# A helical minibinder against ribosomal protein uS8c

The target was the eukaryotic small ribosomal subunit protein uS8c, possibly represented here by a single domain.

Target sequence: MVRVSVVNDALKSMYNVEKIGKHQVMIRPSSKVIIKFLTVMQRHGYISEFEYLDDHRGGKIVMELNGRLNKCGVISPRFDVGVKEIEGWTTRLLPSRQFGYIVLTTYVGIMDHDKARRKNVGGKVLGFFY

Its site combined two helical patches with the strands and loop between them. The binder, an 83-residue helical miniprotein, met this surface mainly through its third helix.

Starting binder sequence: GYAAEARRALRKIEARAGESPLFRDYANELAPLVERLEEVEAQLEEVEREGGDKKRYRDLKIDFGALWIKAETVIQDFELAAQ

Backbone model:
């Protein structure tokens, strides 16, 4: 609950900053979940670089946006998603078959839906980006 | 529930719809999404209570998720415009 709210605030900030055309965003506080979510986004080229800064409170993240992010956010409630259900989620939630990602929390880590399918694991839906 | 959160957001936007045609447009866009969220949430609760219909439950979860994304986008766009 609280951890998802922190992730939600971070993703909202990224969307807002990208929408107004700015290239830098600061996220405070940071969390391991946010960092892993950002790592997935960066791997797919939706954000540029980000850096964790220890501010002796909750940490903060400074990142650079590259204009490729159209939308991101959490998905609520955090429904269970089995491996066989992933196709339905991607087909219905993402703008196209080849565009965008669903991010899942699985027992082996936070990952996008393609990686989850390859590892043959399900989990709880966390969020999305495209 | 989550539909109730969306309904509360709609009421806030409706209260300010007179300030701008843009705010009125957000309210008009969000209203049907909130109605659908409430309908799907009620159906999810019904299927959870009754059990046994796994396909319908799965489809309802996905429908709720898709509606949630659309509704949250309108709410976020309003909040940004209202700054």
């Amino acid at each position: 609950m609280v951890r998802v709210s922190v992730v939600n605030d971070a993703l909202k900030s990224m969307y807002n900053v990208e929408k107004i055309g700015k290239h830098q965003v600061m996220i405070r506080p940071s969390s391991k979940v946010i960092i892993k979510f950002l790592t997935v986004m960066q791997r797919h080229g939706y954000i540029s670089e980000f850096e964790y800064l220890d501010d002796h409170r909750g940490g903060k993240i400074v990142m650079e946006l590259n204009g490729r992010l159209n939308k991101c956010g959490v998905i609520s409630p955090r429904f269970d998603v089995g491996v066989k259900e992933i196709e339905g989620w991607t087909t219905r939630l993402l703008p196209s078959r080849q565009f965008g990602y669903i991010v899942l929390t699985t027992y082996v880590g936070i990952m996008d839906h393609d990686k989850a399918r390859r590892k043959n694991v399900g989990g709880k839906v966390l969020g999305f980006f495209y | 529930g989550y539909a109730a959160e969306a309904r509360r957001a709609l009421r806030k936007i409706e209260a300010r719809a007179g300030e701008s045609p843009l705010f009125r447009d957000y309210a008009n866009e969000l209203a049907p999404l909130v109605e659908r969220l409430e309908e799907v949430e009620a159906q999810l609760e019904e299927v959870e209570r009754e059990g046994g219909d796994k396909k319908r439950y799965r489809d309802l979860k996905i429908d709720f998720g898709a509606l949630w994304i659309k509704a949250e986008t309108v709410i976020q766009d309003f909040e940004l415009a209202a700054q």

One target helix presented Lys12, Tyr15 and Lys19, and the other Glu85, Trp89, Arg92 and Leu93. The strands contributed Lys71 and Phe128, and the loop ran from Ile75 to Asp80. Nothing was measured: all structures were predicted, and every effect on binding was a computed judgment of the modelled interface.

## The C-terminal half of helix 3

The first candidate combined Gln76Met and Glu79Gln. Binder Gln76 had rested against target Lys12 and Tyr15 and hydrogen-bonded to Lys71, while Glu79 only grazed Lys12. The pair scored far below the starting design. The binder could no longer be placed reliably, perhaps because a hydrogen bond and a negative charge had been removed near target lysines.

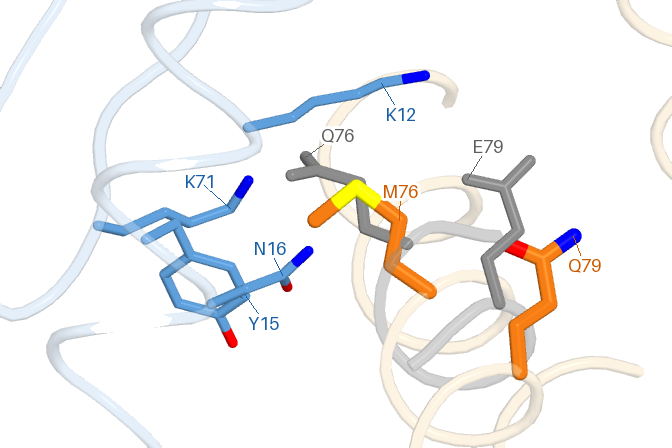
Gln76Met and Glu79Gln, with old side chains in gray, new ones in orange, and target Lys12, Tyr15, Asn16 and Lys71 in blue. Dashes in these pictures mark polar contacts in a single prediction; the text counts only contacts that most of the models share.

Next came Ala66Val with Leu80Asn. Binder Ala66 had lightly touched target Arg92 and Leu93, and Leu80 had lain against target Asn16, Lys19 and Ile20. The calculation strongly disfavored the combination and gave no dependable binding mode. Lost nonpolar contact at 80 or added bulk at 66 could have been responsible.

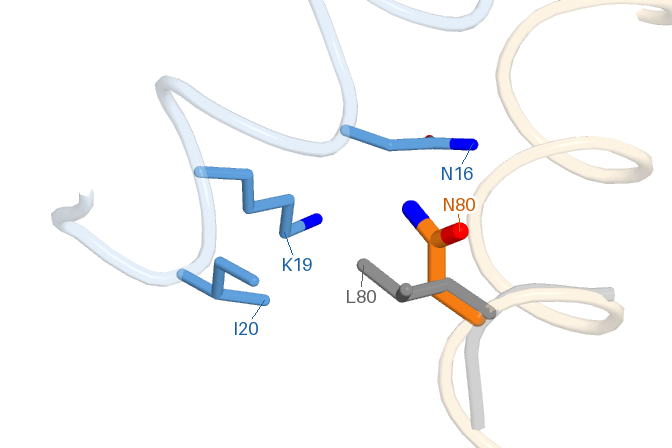
Leu80Asn, overlaid on the earlier pose, beside target Asn16, Lys19 and Ile20.

Ile69Trp enlarged a binder residue that sat among target Ile75, Leu93 and Phe128. It was predicted to be severely damaging, and the binder's position became uncertain. This hydrophobic patch probably lacked room for an indole ring.

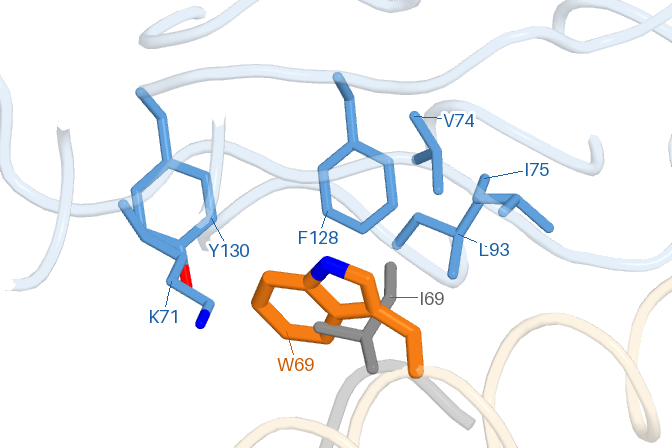
Ile69Trp among target Lys71, Val74, Ile75, Leu93, Phe128 and Tyr130.

## Target Arg92 and the loop around Pro77

Asp63Glu lengthened a binder side chain that had formed a salt bridge with target Arg92. This candidate scored above the start and became the best design so far. Glu63 kept the charge but only brushed Arg92, so its own contacts did not explain the gain.

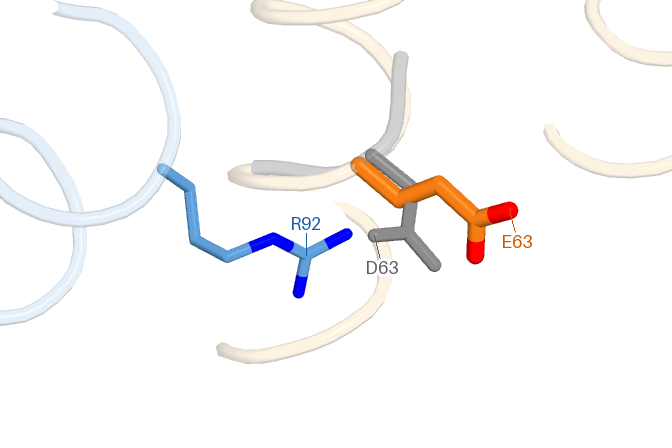
Asp63Glu beside target Arg92.

With Glu63 carried forward, Phe64Met replaced a ring that had lain against target Pro77 and Phe79. The calculation heavily disfavored it. Met64 scarcely reached Phe79, binder Leu44 lost contact with that residue, and binder Trp68 left target Ser76, although Tyr2 gained a hydrogen bond to the Ser76 backbone. The rigid phenyl ring had probably seated the loop better than a flexible chain could.

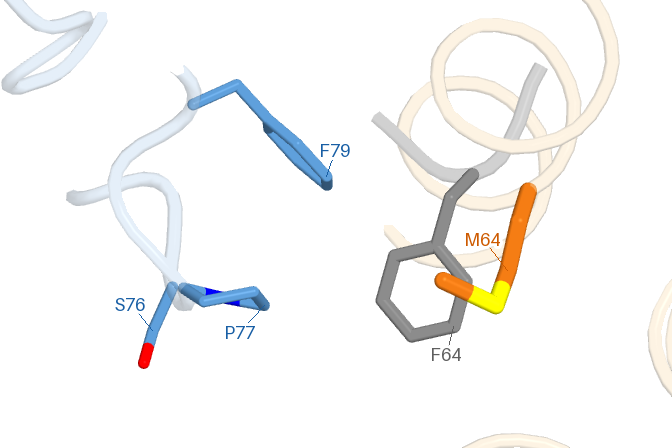
Phe64Met beside target Ser76, Pro77 and Phe79.

Tyr2Trp and Phe64Leu altered two binder residues facing that loop, the first touching target Ser76 and Pro77 and the second Pro77 and Phe79. They scored far below the best design so far. Trp2 retained only Ser76, and Leu64 had no consistent partner. The same Leu44 and Trp68 contacts disappeared, as did the salt bridge from binder Lys61 to target Glu85. This again suggested a need for Phe64, though Trp2 may have contributed.

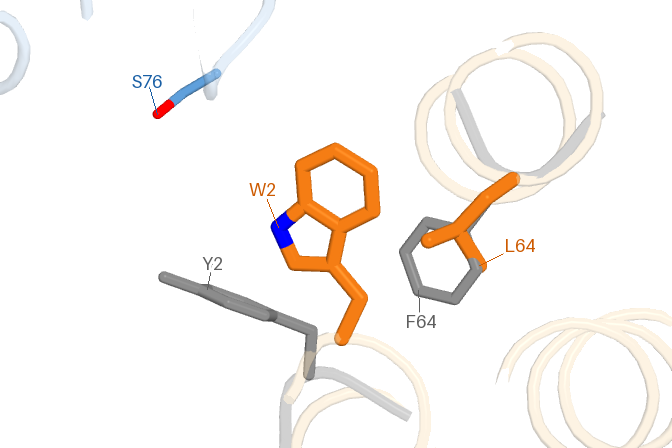
Tyr2Trp and Phe64Leu with target Ser76, the old binder overlaid on the new pose.

## Along helix 3 and its neighboring helices

Gln76Met was then paired with Leu80Ile. In the Glu63 design, binder Gln76 touched target Lys12 and Tyr15 and hydrogen-bonded to Asn16 and the Lys12 backbone, while Leu80 met target Lys19 and Ile20. The pair was predicted to be highly damaging, with no reliable placement of the binder. Methionine could not replace those hydrogen bonds, and β-branched isoleucine may have fitted the helix less well, but the effects were not separated.

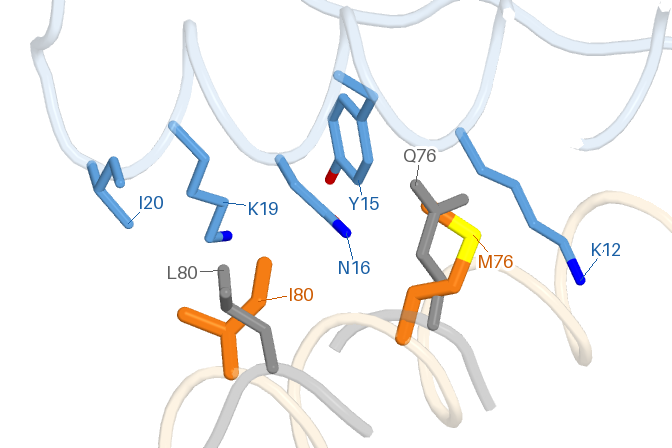
Gln76Met and Leu80Ile beside target Lys12, Tyr15, Asn16, Lys19 and Ile20.

On binder helix 2, Leu44Tyr changed a residue touching target Phe79. It was predicted to be tolerated, with no clear gain, and was not kept. Tyr44 still met Phe79. Elsewhere, binder Ala66 settled against target Arg92 and binder Lys70 approached that like charge, possibly offsetting any benefit.

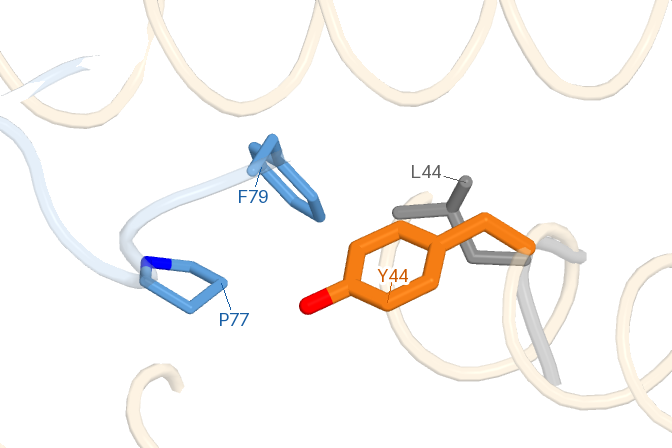
Leu44Tyr near target Pro77 and Phe79.

Lys61Ile and Trp68Ser came together. Binder Lys61 had touched target Phe79, hydrogen-bonded to the Asp80 backbone and paired with Glu85, while Trp68 had covered target Ile75 and Ser76. The candidate was strongly disfavored by the calculation and yielded no trustworthy complex. Losing both the lysine's polar interactions and the aromatic surface probably left little to hold the loop.

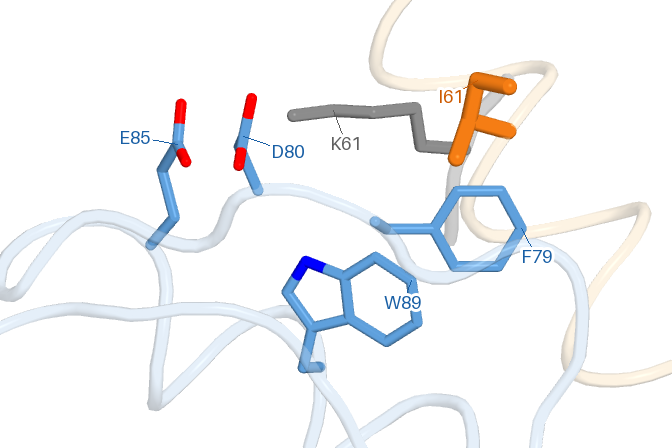
Lys61Ile beside target Phe79, Asp80, Glu85 and Trp89.

Another candidate joined Ile69Glu to Glu79Trp. Binder Ile69 had occupied the patch of target Ile75, Leu93 and Phe128, and Glu79 by now formed a salt bridge with target Lys12. It scored far below the best design so far, and its docking was unresolved. Burying a carboxylate among nonpolar groups was a plausible cost, as was removing the salt bridge.

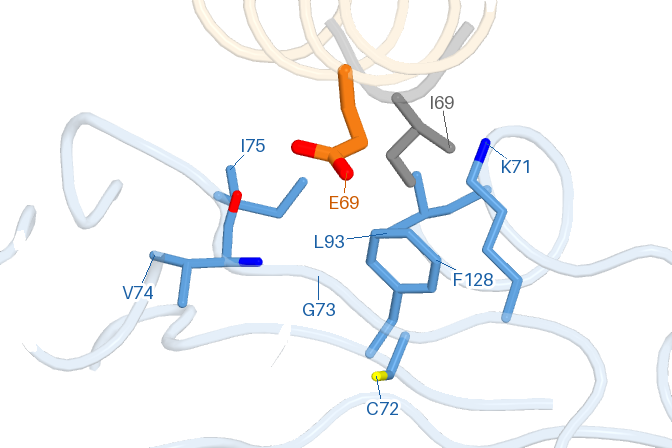
Ile69Glu with nearby target residues including Lys71, Ile75, Leu93 and Phe128.

Asp77Thr and Glu79Asp changed two binder acids. Asp77 had hydrogen-bonded to target Tyr15 and paired with Lys19, while Glu79 paired with Lys12. The predicted damage was large, and no convincing arrangement emerged. Removing one charge and shortening the other's reach may have spoiled the match to this basic helix.

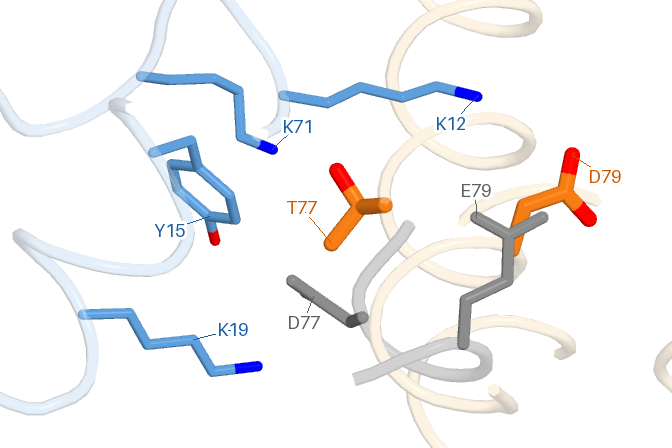
Asp77Thr and Glu79Asp beside target Lys12, Tyr15, Lys19 and Lys71.

Ala3Leu, on binder helix 1, replaced a residue with no regular target contact. The calculation disfavored it by a wide margin. Leu3 had no lasting contact either, but the binder shifted, separating Leu44 from target Phe79 and breaking the bonds from Lys61 to target Asp80 and Glu85. The extra bulk may have acted indirectly through the binder's own helix packing.

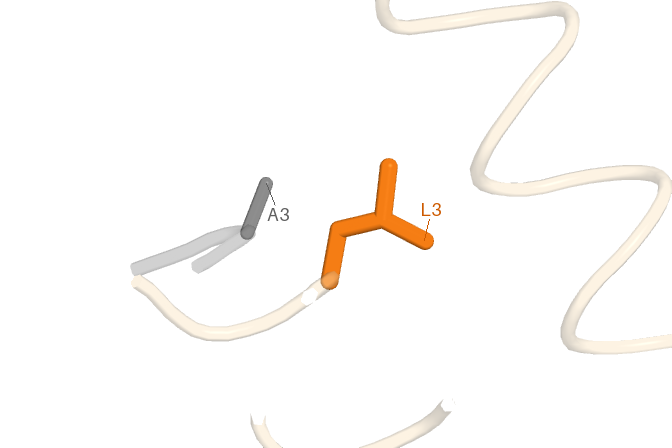
Ala3Leu, with no target residue close enough to be drawn.

## Binder position 68 and the surrounding helix face

Trp68Tyr exchanged one aromatic residue for another where the binder met target Ile75 and Ser76. It was predicted to be advantageous and joined Glu63 in the best design so far. Tyr68 kept both contacts, while binder Tyr2 lost its contacts with target Ser76 and Pro77. The smaller ring may have sat more comfortably against the loop.

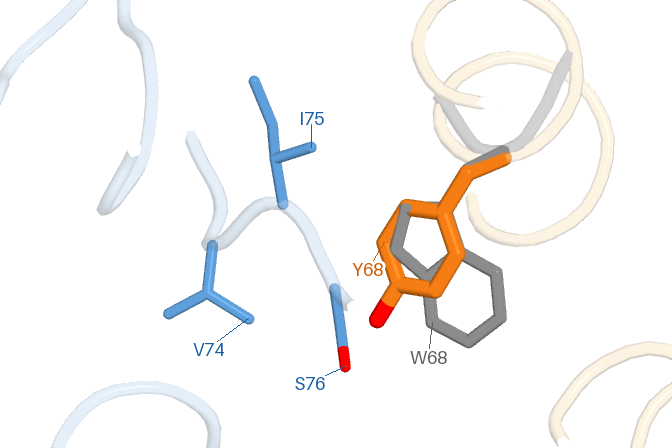
Trp68Tyr beside target Val74, Ile75 and Ser76.

Lys61Phe and Tyr68Gln followed. Binder Lys61 still engaged target Phe79, Asp80 and Glu85, and Tyr68 lay on target Ile75 and Ser76. This candidate scored far below its parent and could not be positioned with confidence. As with the earlier pair at these positions, the loss of the amine, the ring at 68 or both could have explained it.

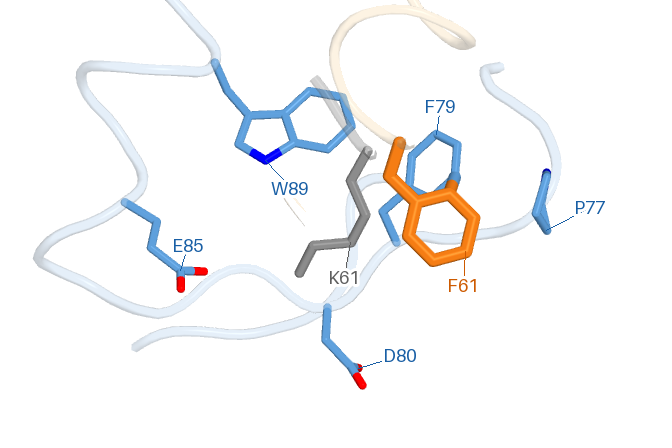
Lys61Phe beside target Pro77, Phe79, Asp80, Glu85 and Trp89.

Gln76Trp replaced the binder glutamine that touched target Lys12 and Tyr15 and hydrogen-bonded to Asn16 and the Lys12 backbone. It scored about level with the best design so far, which stayed unchanged. Trp76 lay against target Leu11, Lys12 and Tyr15, so broader nonpolar contact apparently compensated for the missing hydrogen bonds.

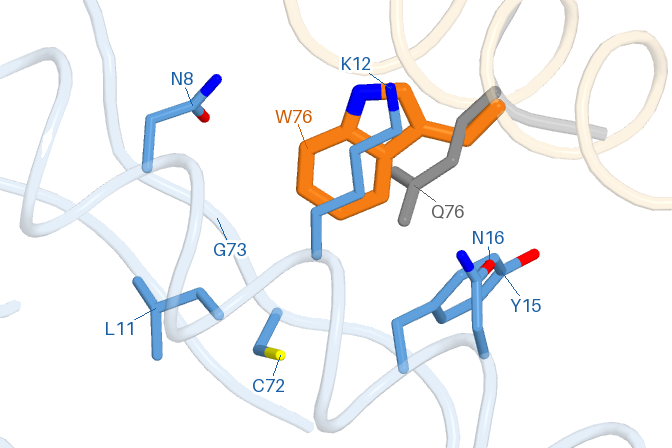
Gln76Trp with nearby target residues including Leu11, Lys12, Tyr15 and Asn16.

Ala66Val was next tried alone, where the binder alanine just reached target Arg92 and Leu93. The calculation disfavored it, although Val66 made fuller contact with both. Crowding or valine's weaker helix propensity may have outweighed that contact. The penalty was smaller than for the earlier pairing with Leu80Asn, though the backgrounds differed.

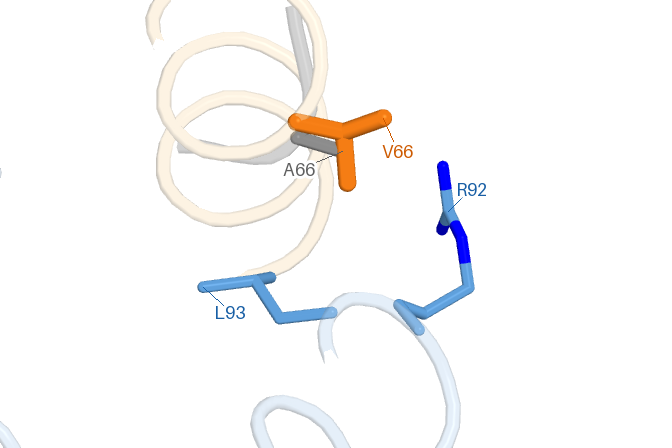
Ala66Val beside target Arg92 and Leu93.

Ile62Ser was combined with Tyr68Met. Binder Ile62 had nestled against target Gly88, Trp89 and Arg92, and Tyr68 against target Ile75 and Ser76. Together they were predicted to be very damaging. Ser62 lost Gly88, Met68 kept both partners, and binder Phe64 lost target Pro77, while binder Ala66 gained contact with Arg92. A smaller side chain at 62 and a more flexible one at 68 probably fitted less snugly.

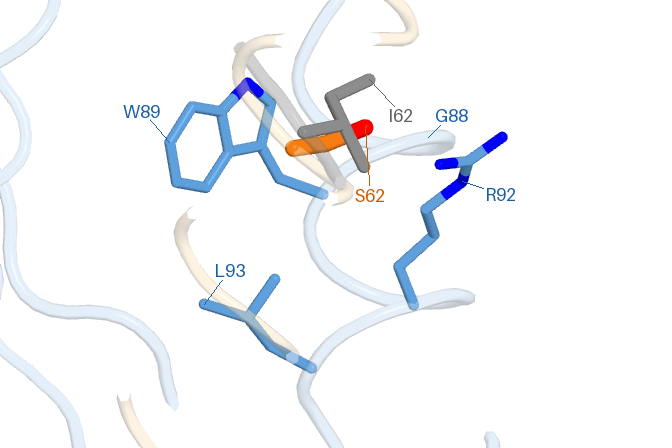
Ile62Ser beside target Gly88, Trp89, Arg92 and Leu93.

Tyr68Arg changed only the binder ring lying on target Ile75 and Ser76. It scored far below the best design so far and left the binding mode undefined. A flexible, charged chain was presumably a poor substitute for an aromatic face beside Ile75.

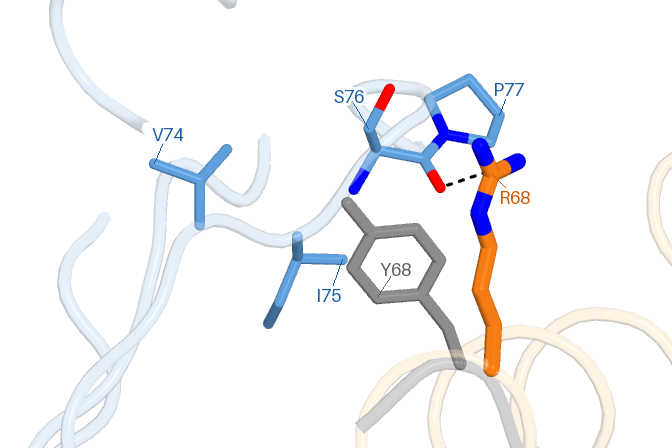
Tyr68Arg beside target Val74, Ile75, Ser76 and Pro77.

Arg58Leu was tried together with Gln76Trp. Binder Arg58 had leaned on target Glu85, and Gln76 had engaged target Lys12, Tyr15 and Asn16. The calculation favored the pair, and both were kept. Leu58 still touched Glu85, Trp76 again met target Leu11, Lys12 and Tyr15, and binder Lys61 lost its salt bridge to Glu85. Because Gln76Trp alone had made little difference, the gain probably came from Leu58 or from the combination, though the contacts did not show why.

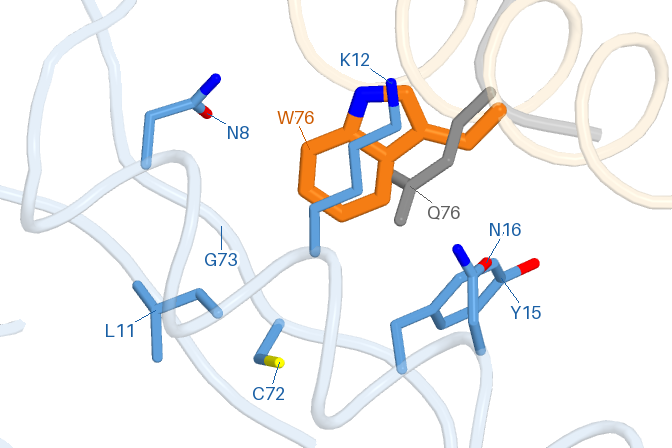
Gln76Trp with surrounding target residues including Asn8, Leu11, Lys12, Tyr15 and Asn16.

## The interface as a whole

The best design overall carried Arg58Leu, Asp63Glu, Trp68Tyr and Gln76Trp. It scored far above the start, and its interface was predicted with confidence.

Final binder sequence: GYAAEARRALRKIEARAGESPLFRDYANELAPLVERLEEVEAQLEEVEREGGDKKRYLDLKIEFGALYIKAETVIWDFELAAQ

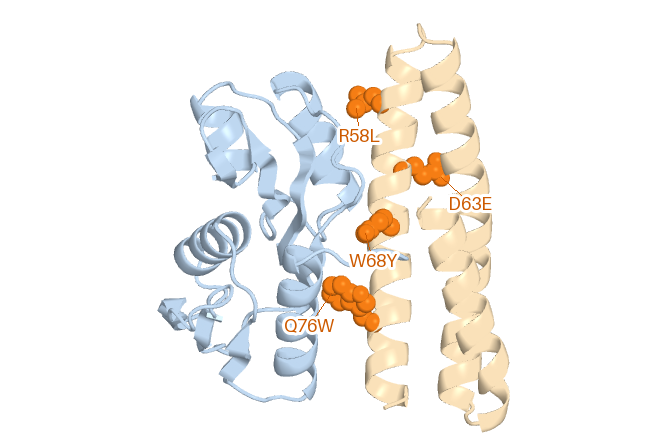
The final complex, with the target in pale blue, the binder in pale orange and side chains that differ from the start as orange spheres.

The predictions favored an interface carried by binder helix 3, with a closely fitted hydrophobic center. Ile69 met target Ile75, Leu93 and Phe128, and Ile62 met target Gly88, Trp89 and Arg92. Aromatic rings suited the target loop, with binder Phe64 on Pro77 and Phe79, and tyrosine preferred to tryptophan at binder position 68. Alanine was preferred to valine at 66.

Toward the ends, the favored design kept binder Asp77 and Glu79 opposite target Lys19 and Lys12, binder Leu80 against target Ile20, and binder Lys61 bonded to the target Asp80 backbone. These four, like Ile62, were changed only in pairs, so their individual importance remained uncertain. Binder position 76 accepted glutamine or tryptophan, leucine at 58 was favored alongside that tryptophan, and glutamate was preferred to aspartate at 63.

The predictions argued against tryptophan at binder position 69, methionine at 64, arginine at 68 and leucine at 3, even though that last position lay outside the interface. Paired substitutions also cautioned against a charge at 69 and against removing Lys61 or the acids facing the target's lysines. Overall, the calculation appeared to favor matching shape and charge over simply adding bulk or contact.